The target is a bacterial methyltransferase, possibly a single domain of a larger protein. Its sequence is: MRKYSGTSGQGLIISSPAALKYLRPELSEVEIVDVLSDLKHRIFPRPFERLNPLRGRDGLVGVEIGVCGGEHALSLHRILTPARLYCIDPYSLYGEYDEGKNHYGVDQAPLHVAEISARELLADYAGQTVWIRKTSADAAKDINEPLDFVYVDGNHAEQFVREDIRNYWPLVKRGGVLGGHDFYNGFQSEHDGVIAAAMSFAIENKLSLKVELPDWWIVKP

The site spans several helices and neighbouring loops. The binder is a nanobody with the starting sequence: EVQLVESGGGLVQPGGSLRLSCAASGFTFSAYAMAWFRQAPGKEREGVSGILLGTGVTYYADSVKGRFTISSDNAKNTVYLQMNSLRPEDTAVYYCARLETFRPSGVRPEDADYWGKGTLVTVSS

Predicted starting complex, target first:
Amino acid sequence: MRKYSGTSGQGLIISSPAALKYLRPELSEVEIVDVLSDLKHRIFPRPFERLNPLRGRDGLVGVEIGVCGGEHALSLHRILTPARLYCIDPYSLYGEYDEGKNHYGVDQAPLHVAEISARELLADYAGQTVWIRKTSADAAKDINEPLDFVYVDGNHAEQFVREDIRNYWPLVKRGGVLGGHDFYNGFQSEHDGVIAAAMSFAIENKLSLKVELPDWWIVKP
Amino acid sequence: EVQLVESGGGLVQPGGSLRLSCAASGFTFSAYAMAWFRQAPGKEREGVSGILLGTGVTYYADSVKGRFTISSDNAKNTVYLQMNSLRPEDTAVYYCARLETFRPSGVRPEDADYWGKGTLVTVSS
Repeated sequence: MRKYSGTSGQGLIISSPAALKYLRPELSEVEIVDVLSDLKHRIFPRPFERLNPLRGRDGLVGVEIGVCGGEHALSLHRILTPARLYCIDPYSLYGEYDEGKNHYGVDQAPLHVAEISARELLADYAGQTVWIRKTSADAAKDINEPLDFVYVDGNHAEQFVREDIRNYWPLVKRGGVLGGHDFYNGFQSEHDGVIAAAMSFAIENKLSLKVELPDWWIVKP
Repeated sequence: EVQLVESGGGLVQPGGSLRLSCAASGFTFSAYAMAWFRQAPGKEREGVSGILLGTGVTYYADSVKGRFTISSDNAKNTVYLQMNSLRPEDTAVYYCARLETFRPSGVRPEDADYWGKGTLVTVSS
């Protein structure tokens, strides 16, 4: 909501292509889809926590892979009230690089600002937050307890989403939930990797994949 | 259909070695944990060793640490248990299992969702 909070503490939600086209007539049809998708990304609570079957239970242990500015981690704290939330983000370009893609203008300074913002935003939940400033693969080795939920929002490339599912699925309890963000085809094809990873895992293992854009999740049977 | 097939059991003298194999199929192998359990006559099934196939993190029961090694060949969807310095009290039916939840502090039968049929290991002179 911070990106779109143009009024004093209230977010403005544009949910209609027609309304957006009226307000921003210069946007192409593709650009309208991208703007509406981006606005849904900033609407909290996200479908993952809002529709989570674990909602209302005490003692939940969760993981968020890819924390950035901490806005979704705050939503997870508010809606699922976990006793412990592992917040996993290396806050470095090393974990953010996609081979063959150019990240001109992306440097460590914006990630450092995001890290500071996340720690400040989550200050009221410091007693329930465990920071792991590592890649998701390395962080998986530091988790010594079963998990109730995992939210994948790190690198969107198919191979990295597959790796996150592979590394965290075995830690999830029966009845626990593994899901993530960016389940859509958009202007940038990199989001196709999330769809491919999540759908193939579900099909291969005969699991029920649930989707409420922009989120996806699987309840462990 | 998930299938787990153990092999490599047999009769061995105390101090000897055996290598058990578990061939797995019907699931995304590297996205799970696998474990070996054993059941001696008149006793409850107990966890022996476990492995997270994606990360290589392992667990060993205290009674087998230093003597047994769990490993995998992910290309062959196969888990191994190398058993060295075998003792008569290691005599049991050994079961391969897929764990639905891996607990780094120990493997429990109630965390397994699929089981092999078992392979008998007898340690006797």

Numbering is sequential along each chain, not by an antibody scheme, and every residue cited above position 125 is the target's. All structures and outcomes are model predictions, untested by experiment. Each mutant is made from and compared with the parent, the best design so far.

Initially, the binder's CDR1 meets the target's helical residues Arg166, Trp169, Phe201, Glu204 and Asn205. CDR2 lies against Lys141, Asn167 and Pro170, while CDR3 reaches Asn144, Pro146, the stretch from Pro170 to Arg174, and Lys220.

The mutant containing A31G/D113F is predicted to bind much more tightly and becomes the parent. In CDR1, Ala31 rested against Arg166 and Phe201, whereas glycine only grazes the target. In CDR3, Asp113 had no stable contact, but phenylalanine lies against Arg174, which loses its salt bridge to the binder's Glu100. Relief of crowding or the new aromatic contact could explain the gain, though neither mutation is isolated.

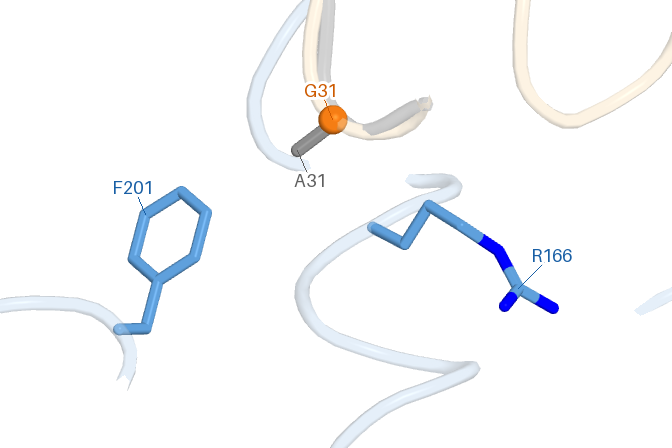
A31G near the target's Arg166 and Phe201, with the old side chain gray, the new one orange and target residues blue. The close-ups each come from a single predicted structure, whose polar contacts are dashed; some don't hold up in repeat predictions, and the text doesn't count them.

F27H/T55E signals a large predicted loss of affinity, and no reliable binding pose emerges. The binder's Phe27 only brushed Glu204 and Asn205, while Thr55 sat against Lys141 and Asn167. Glutamate may be too long there despite the nearby positive charge, or histidine may disturb CDR1.

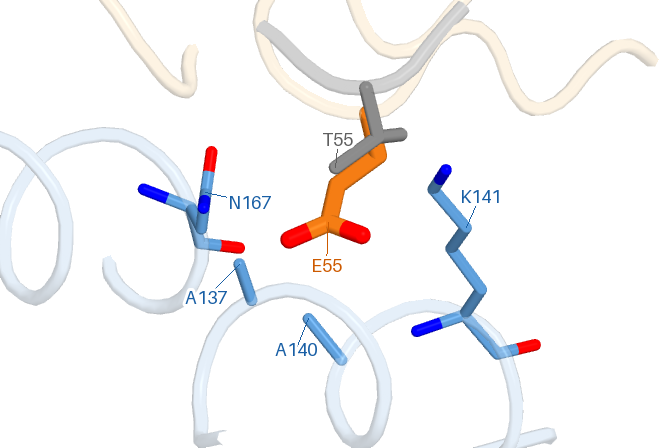
T55E overlaid on the parent's pose, with the target's Ala140, Lys141 and Asn167.

T28N/R103Q is a large loss for modelled binding and leaves the placement uncertain. The binder's Thr28 touched Phe201 and hydrogen-bonded to Glu204 and Asn205, and Arg103 lay against Pro146. Asparagine may not reproduce threonine's combination of methyl and hydroxyl groups, although glutamine could also be responsible.

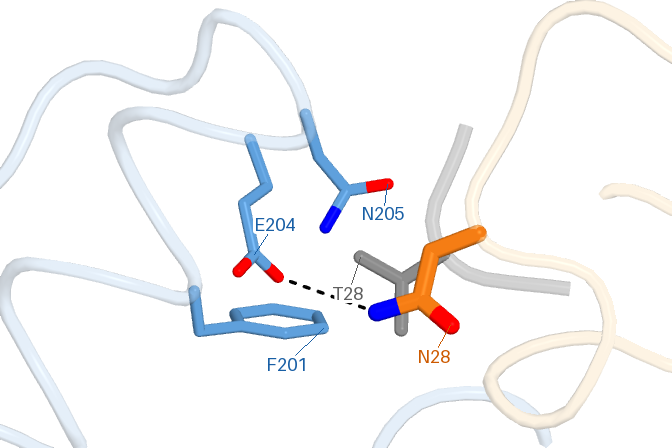
T28N beside the target's Phe201, Glu204 and Asn205.

According to the prediction, L52N binds better than the parent, and it is carried forward. This CDR2 position contacts Pro170 before and after the mutation. The binder's Phe102 gains side-on contact with that proline, while Thr55 loses Lys141. A more compact, polar residue may let the loops settle differently around Pro170.

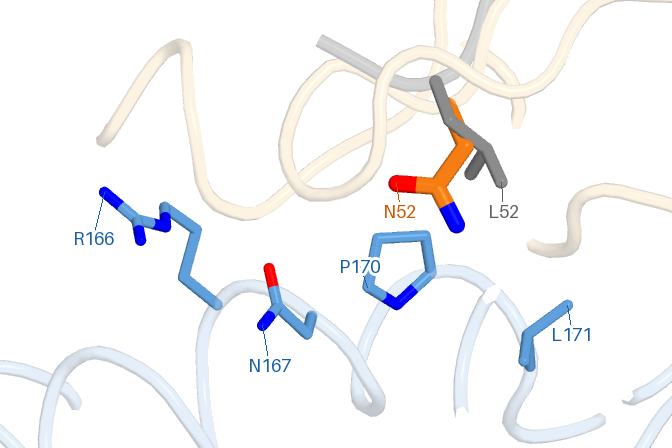
L52N with the target's Arg166, Asn167, Pro170 and Leu171.

Judged against the new parent, T55S/R103T confers greatly diminished predicted binding, with no dependable pose. The binder's Thr55 had contacted Ala140 and Asn167, and Arg103 had contacted Pro146. Both replacements remove nonpolar surface, which may leave these contacts underfilled.

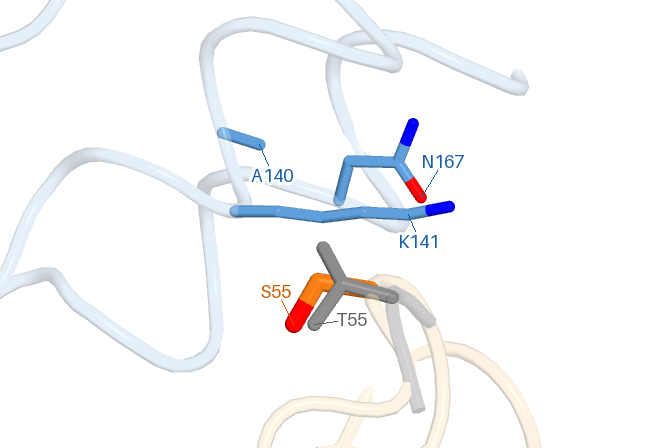
T55S overlaid on the parent's pose, with the target's Ala140, Lys141 and Asn167.

G31R/P104L is expected to weaken the interaction sharply, and the complex cannot be modelled with confidence. The binder's Gly31 skimmed Arg166, Trp169, Pro170 and Phe201, so arginine plausibly adds both crowding and charge repulsion. Pro104 nestled against Asn144 and Leu171, and leucine also gives up its backbone constraint.

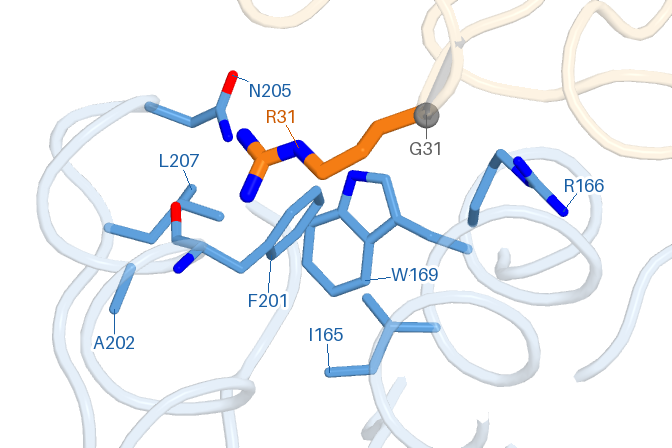
G31R overlaid on the parent's pose, with the target's Arg166, Trp169, Phe201 and Asn205.

The mutant containing A33I is predicted to bind far more loosely and has no well-defined pose. Ala33 in CDR1 made only slight contact with Pro170. Since the mutation stands alone, the likely inference is that a larger, branched side chain does not fit here.

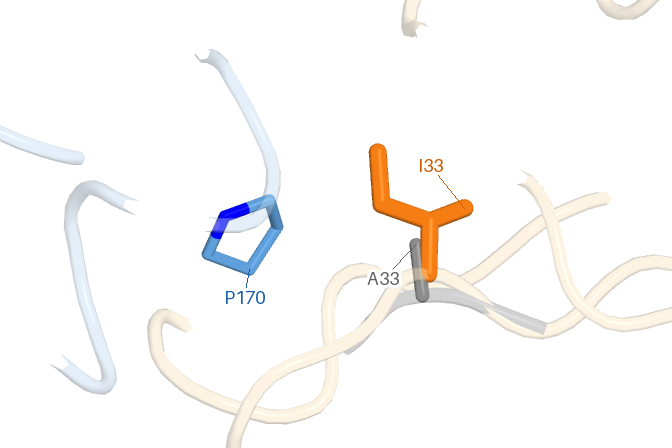
A33I overlaid on the parent's pose, with the target's Pro170.

E100M/F102Y points to a steep drop in computed affinity, without a trustworthy pose. In CDR3, Glu100 made a backbone hydrogen bond to Lys220, and Phe102 lay against Pro170 with a hydrogen bond between their backbones. Both bonds remain chemically possible, so the cause may be the lost charge near Arg174 or a poorly accommodated tyrosine hydroxyl.

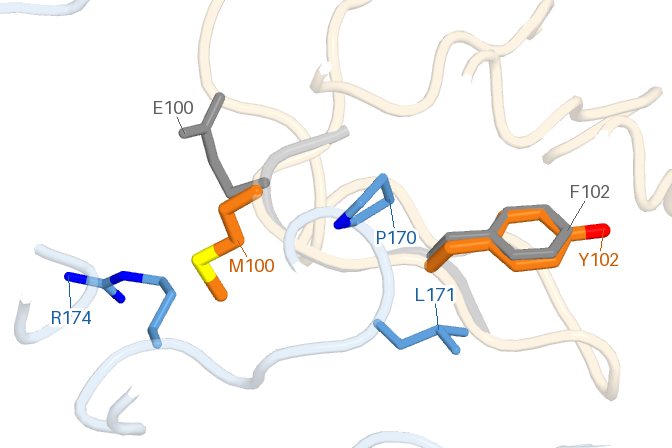
E100M/F102Y overlaid on the parent's pose, with the target's Pro170, Leu171 and Arg174.

N52Q/F102R is a major loss for predicted binding, and its placement is unresolved. The binder's Asn52 and Phe102 both met Pro170. Lengthening one and charging the other probably spoils the fit around this nonpolar ring, but their effects cannot be separated.

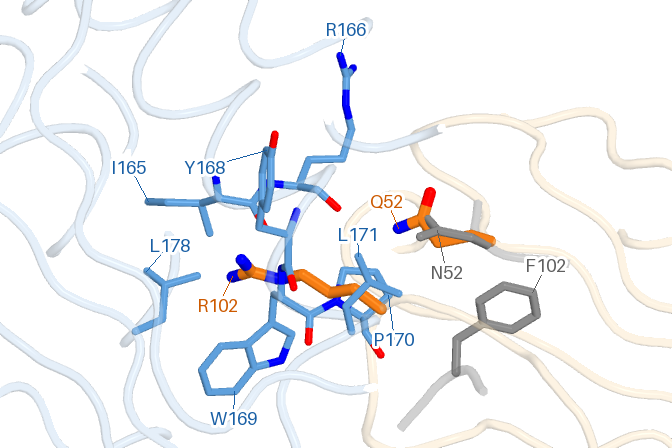
N52Q/F102R overlaid on the parent's pose, with the target's Trp169, Pro170 and Leu171.

In the prediction, V57I/T101Y binds much worse than the parent. Ile57 in CDR2 keeps valine's contact with Lys141. Tyr101 in CDR3 lies against Pro146, Val172 and Lys173 but lacks threonine's hydrogen bond to the Val172 backbone, and the binder's Arg103 loses Pro146. The missing bond is a plausible cause, although the isoleucine may contribute.

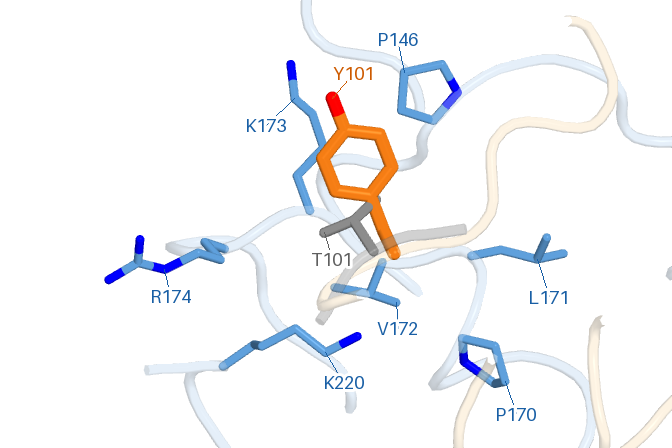
T101Y with the target's Pro146, Val172 and Lys173.

Relative to the parent, T55N confers diminished binding in the model. The binder's threonine touched Ala140 and Asn167, whereas asparagine touches Lys141 instead. Threonine's short, branched shape appears to suit this spot better.

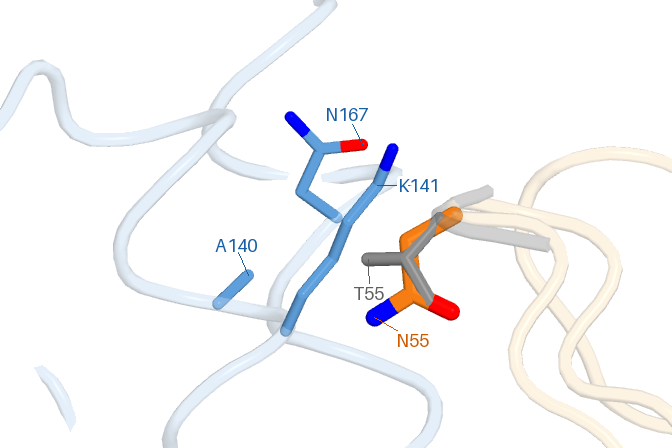
T55N with the target's Ala140, Lys141 and Asn167.

F113Y is expected to leave the strength of the interaction about the same, and the parent is retained. The binder's ring still lies against Arg174 and now hydrogen-bonds to it. The bond may merely replace one with water.

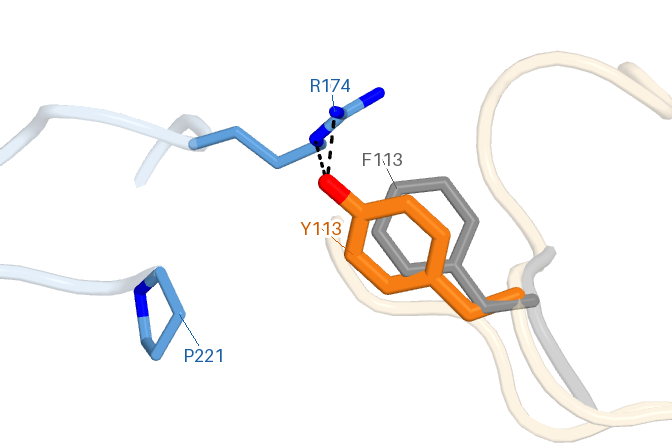
F113Y beside the target's Arg174 and Pro221.

The mutant containing P104H is predicted to bind much less tightly, with no credible pose. The binder's Pro104 contacted Asn144 and Leu171. Its removal alone is enough for a large loss, suggesting that its compact ring or its constraint on CDR3 matters, as may also apply to the earlier leucine mutant.

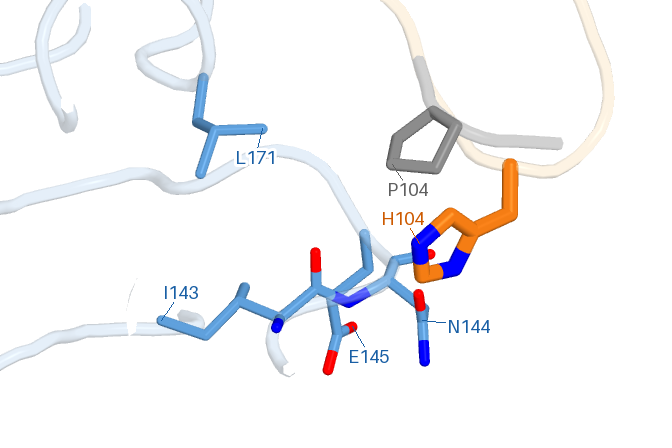
P104H overlaid on the parent's pose, with the target's Asn144, Glu145 and Leu171.

R103I/F113M signals a predicted affinity gain and becomes the parent. The binder's Arg103 contacted only Pro146, whereas isoleucine spreads across Asn144, Glu145 and Pro146. Met113 merely grazes Arg174 and Pro221, so close aromatic contact there appears dispensable. Elsewhere, the binder's Thr55 regains Lys141, Thr101 loses Pro146, and Phe102 loses its side-on contact with Pro170. Isoleucine's broader contact is an attractive explanation, but it is not isolated.

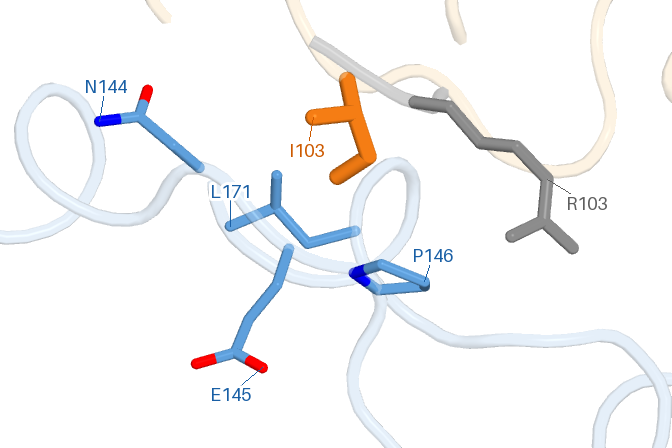
R103I with the target's Asn144, Glu145, Pro146 and Leu171.

S30N/E100S is a loss for modelled binding. Asn30 in CDR1 keeps serine's contact with Arg166 and adds a hydrogen bond. Ser100, like glutamate, touches Arg174 and makes the backbone bond to Lys220, and the binder's Thr101 regains Pro146. These contacts do not explain the loss, though removing a negative charge near Arg174 might.

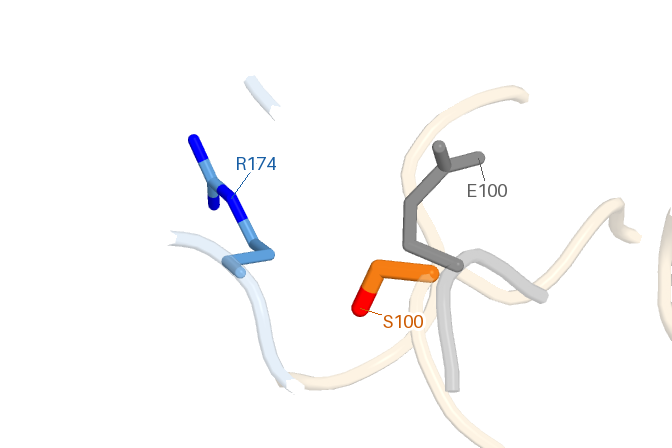
E100S beside the target's Arg174.

By the prediction, N52Y/E100I binds far worse than the parent and cannot be placed reliably. Tyrosine may be too bulky where the binder's Asn52 met Pro170. Isoleucine removes the acidic side chain that lay against Arg174 and could distort the backbone bond to Lys220.

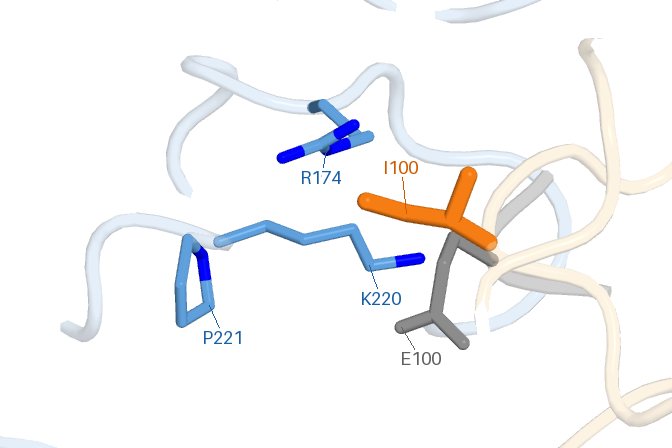
E100I overlaid on the parent's pose, with the target's Arg174, Lys220 and Pro221.

The best design carries A31G/L52N/R103I/D113M relative to the start. It has a confidently modelled interface and is predicted to bind far better than the starting nanobody. Its sequence is: EVQLVESGGGLVQPGGSLRLSCAASGFTFSGYAMAWFRQAPGKEREGVSGINLGTGVTYYADSVKGRFTISSDNAKNTVYLQMNSLRPEDTAVYYCARLETFIPSGVRPEDAMYWGKGTLVTVSS

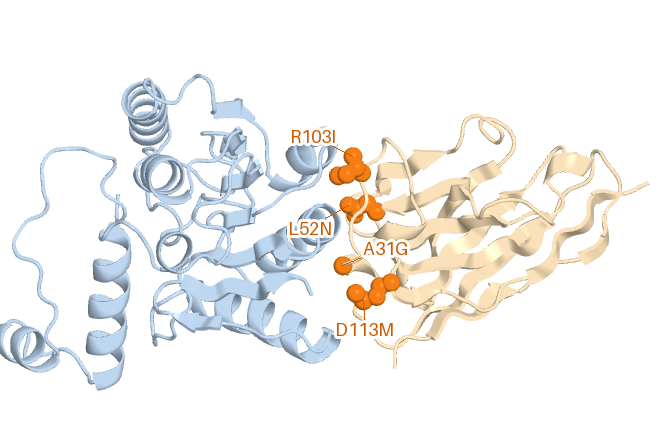
The final complex, with the target pale blue, the binder pale orange and the side chains that differ from the start as orange spheres.

Against this target, the predictions favor compact side chains and preserved hydrogen bonds. In the binder's CDR1, Thr28 bonds to Glu204 and Asn205, Tyr32 bonds to Trp169, and Ser30 meets Arg166, with small residues at 31 and 33. In CDR2, asparagine is preferred to leucine at 52 beside Pro170, threonine suits 55 near Asn167, and Val57 meets Lys141. In CDR3, Glu100, Thr101 and Phe102 bond to Lys220, Val172 and Pro170, respectively. The best design pairs these with a branched hydrophobic residue at 103 and proline at 104, while 113 accommodates phenylalanine, tyrosine or methionine.

The clearest changes to avoid, each predicted to weaken binding on its own, are isoleucine at 33, asparagine at 55 and histidine at 104. Paired mutations also argue, less directly, against bulk at 31, 52 or 101 and against replacing Thr28, Glu100 or Phe102. An added hydrogen bond does not by itself ensure better predicted binding.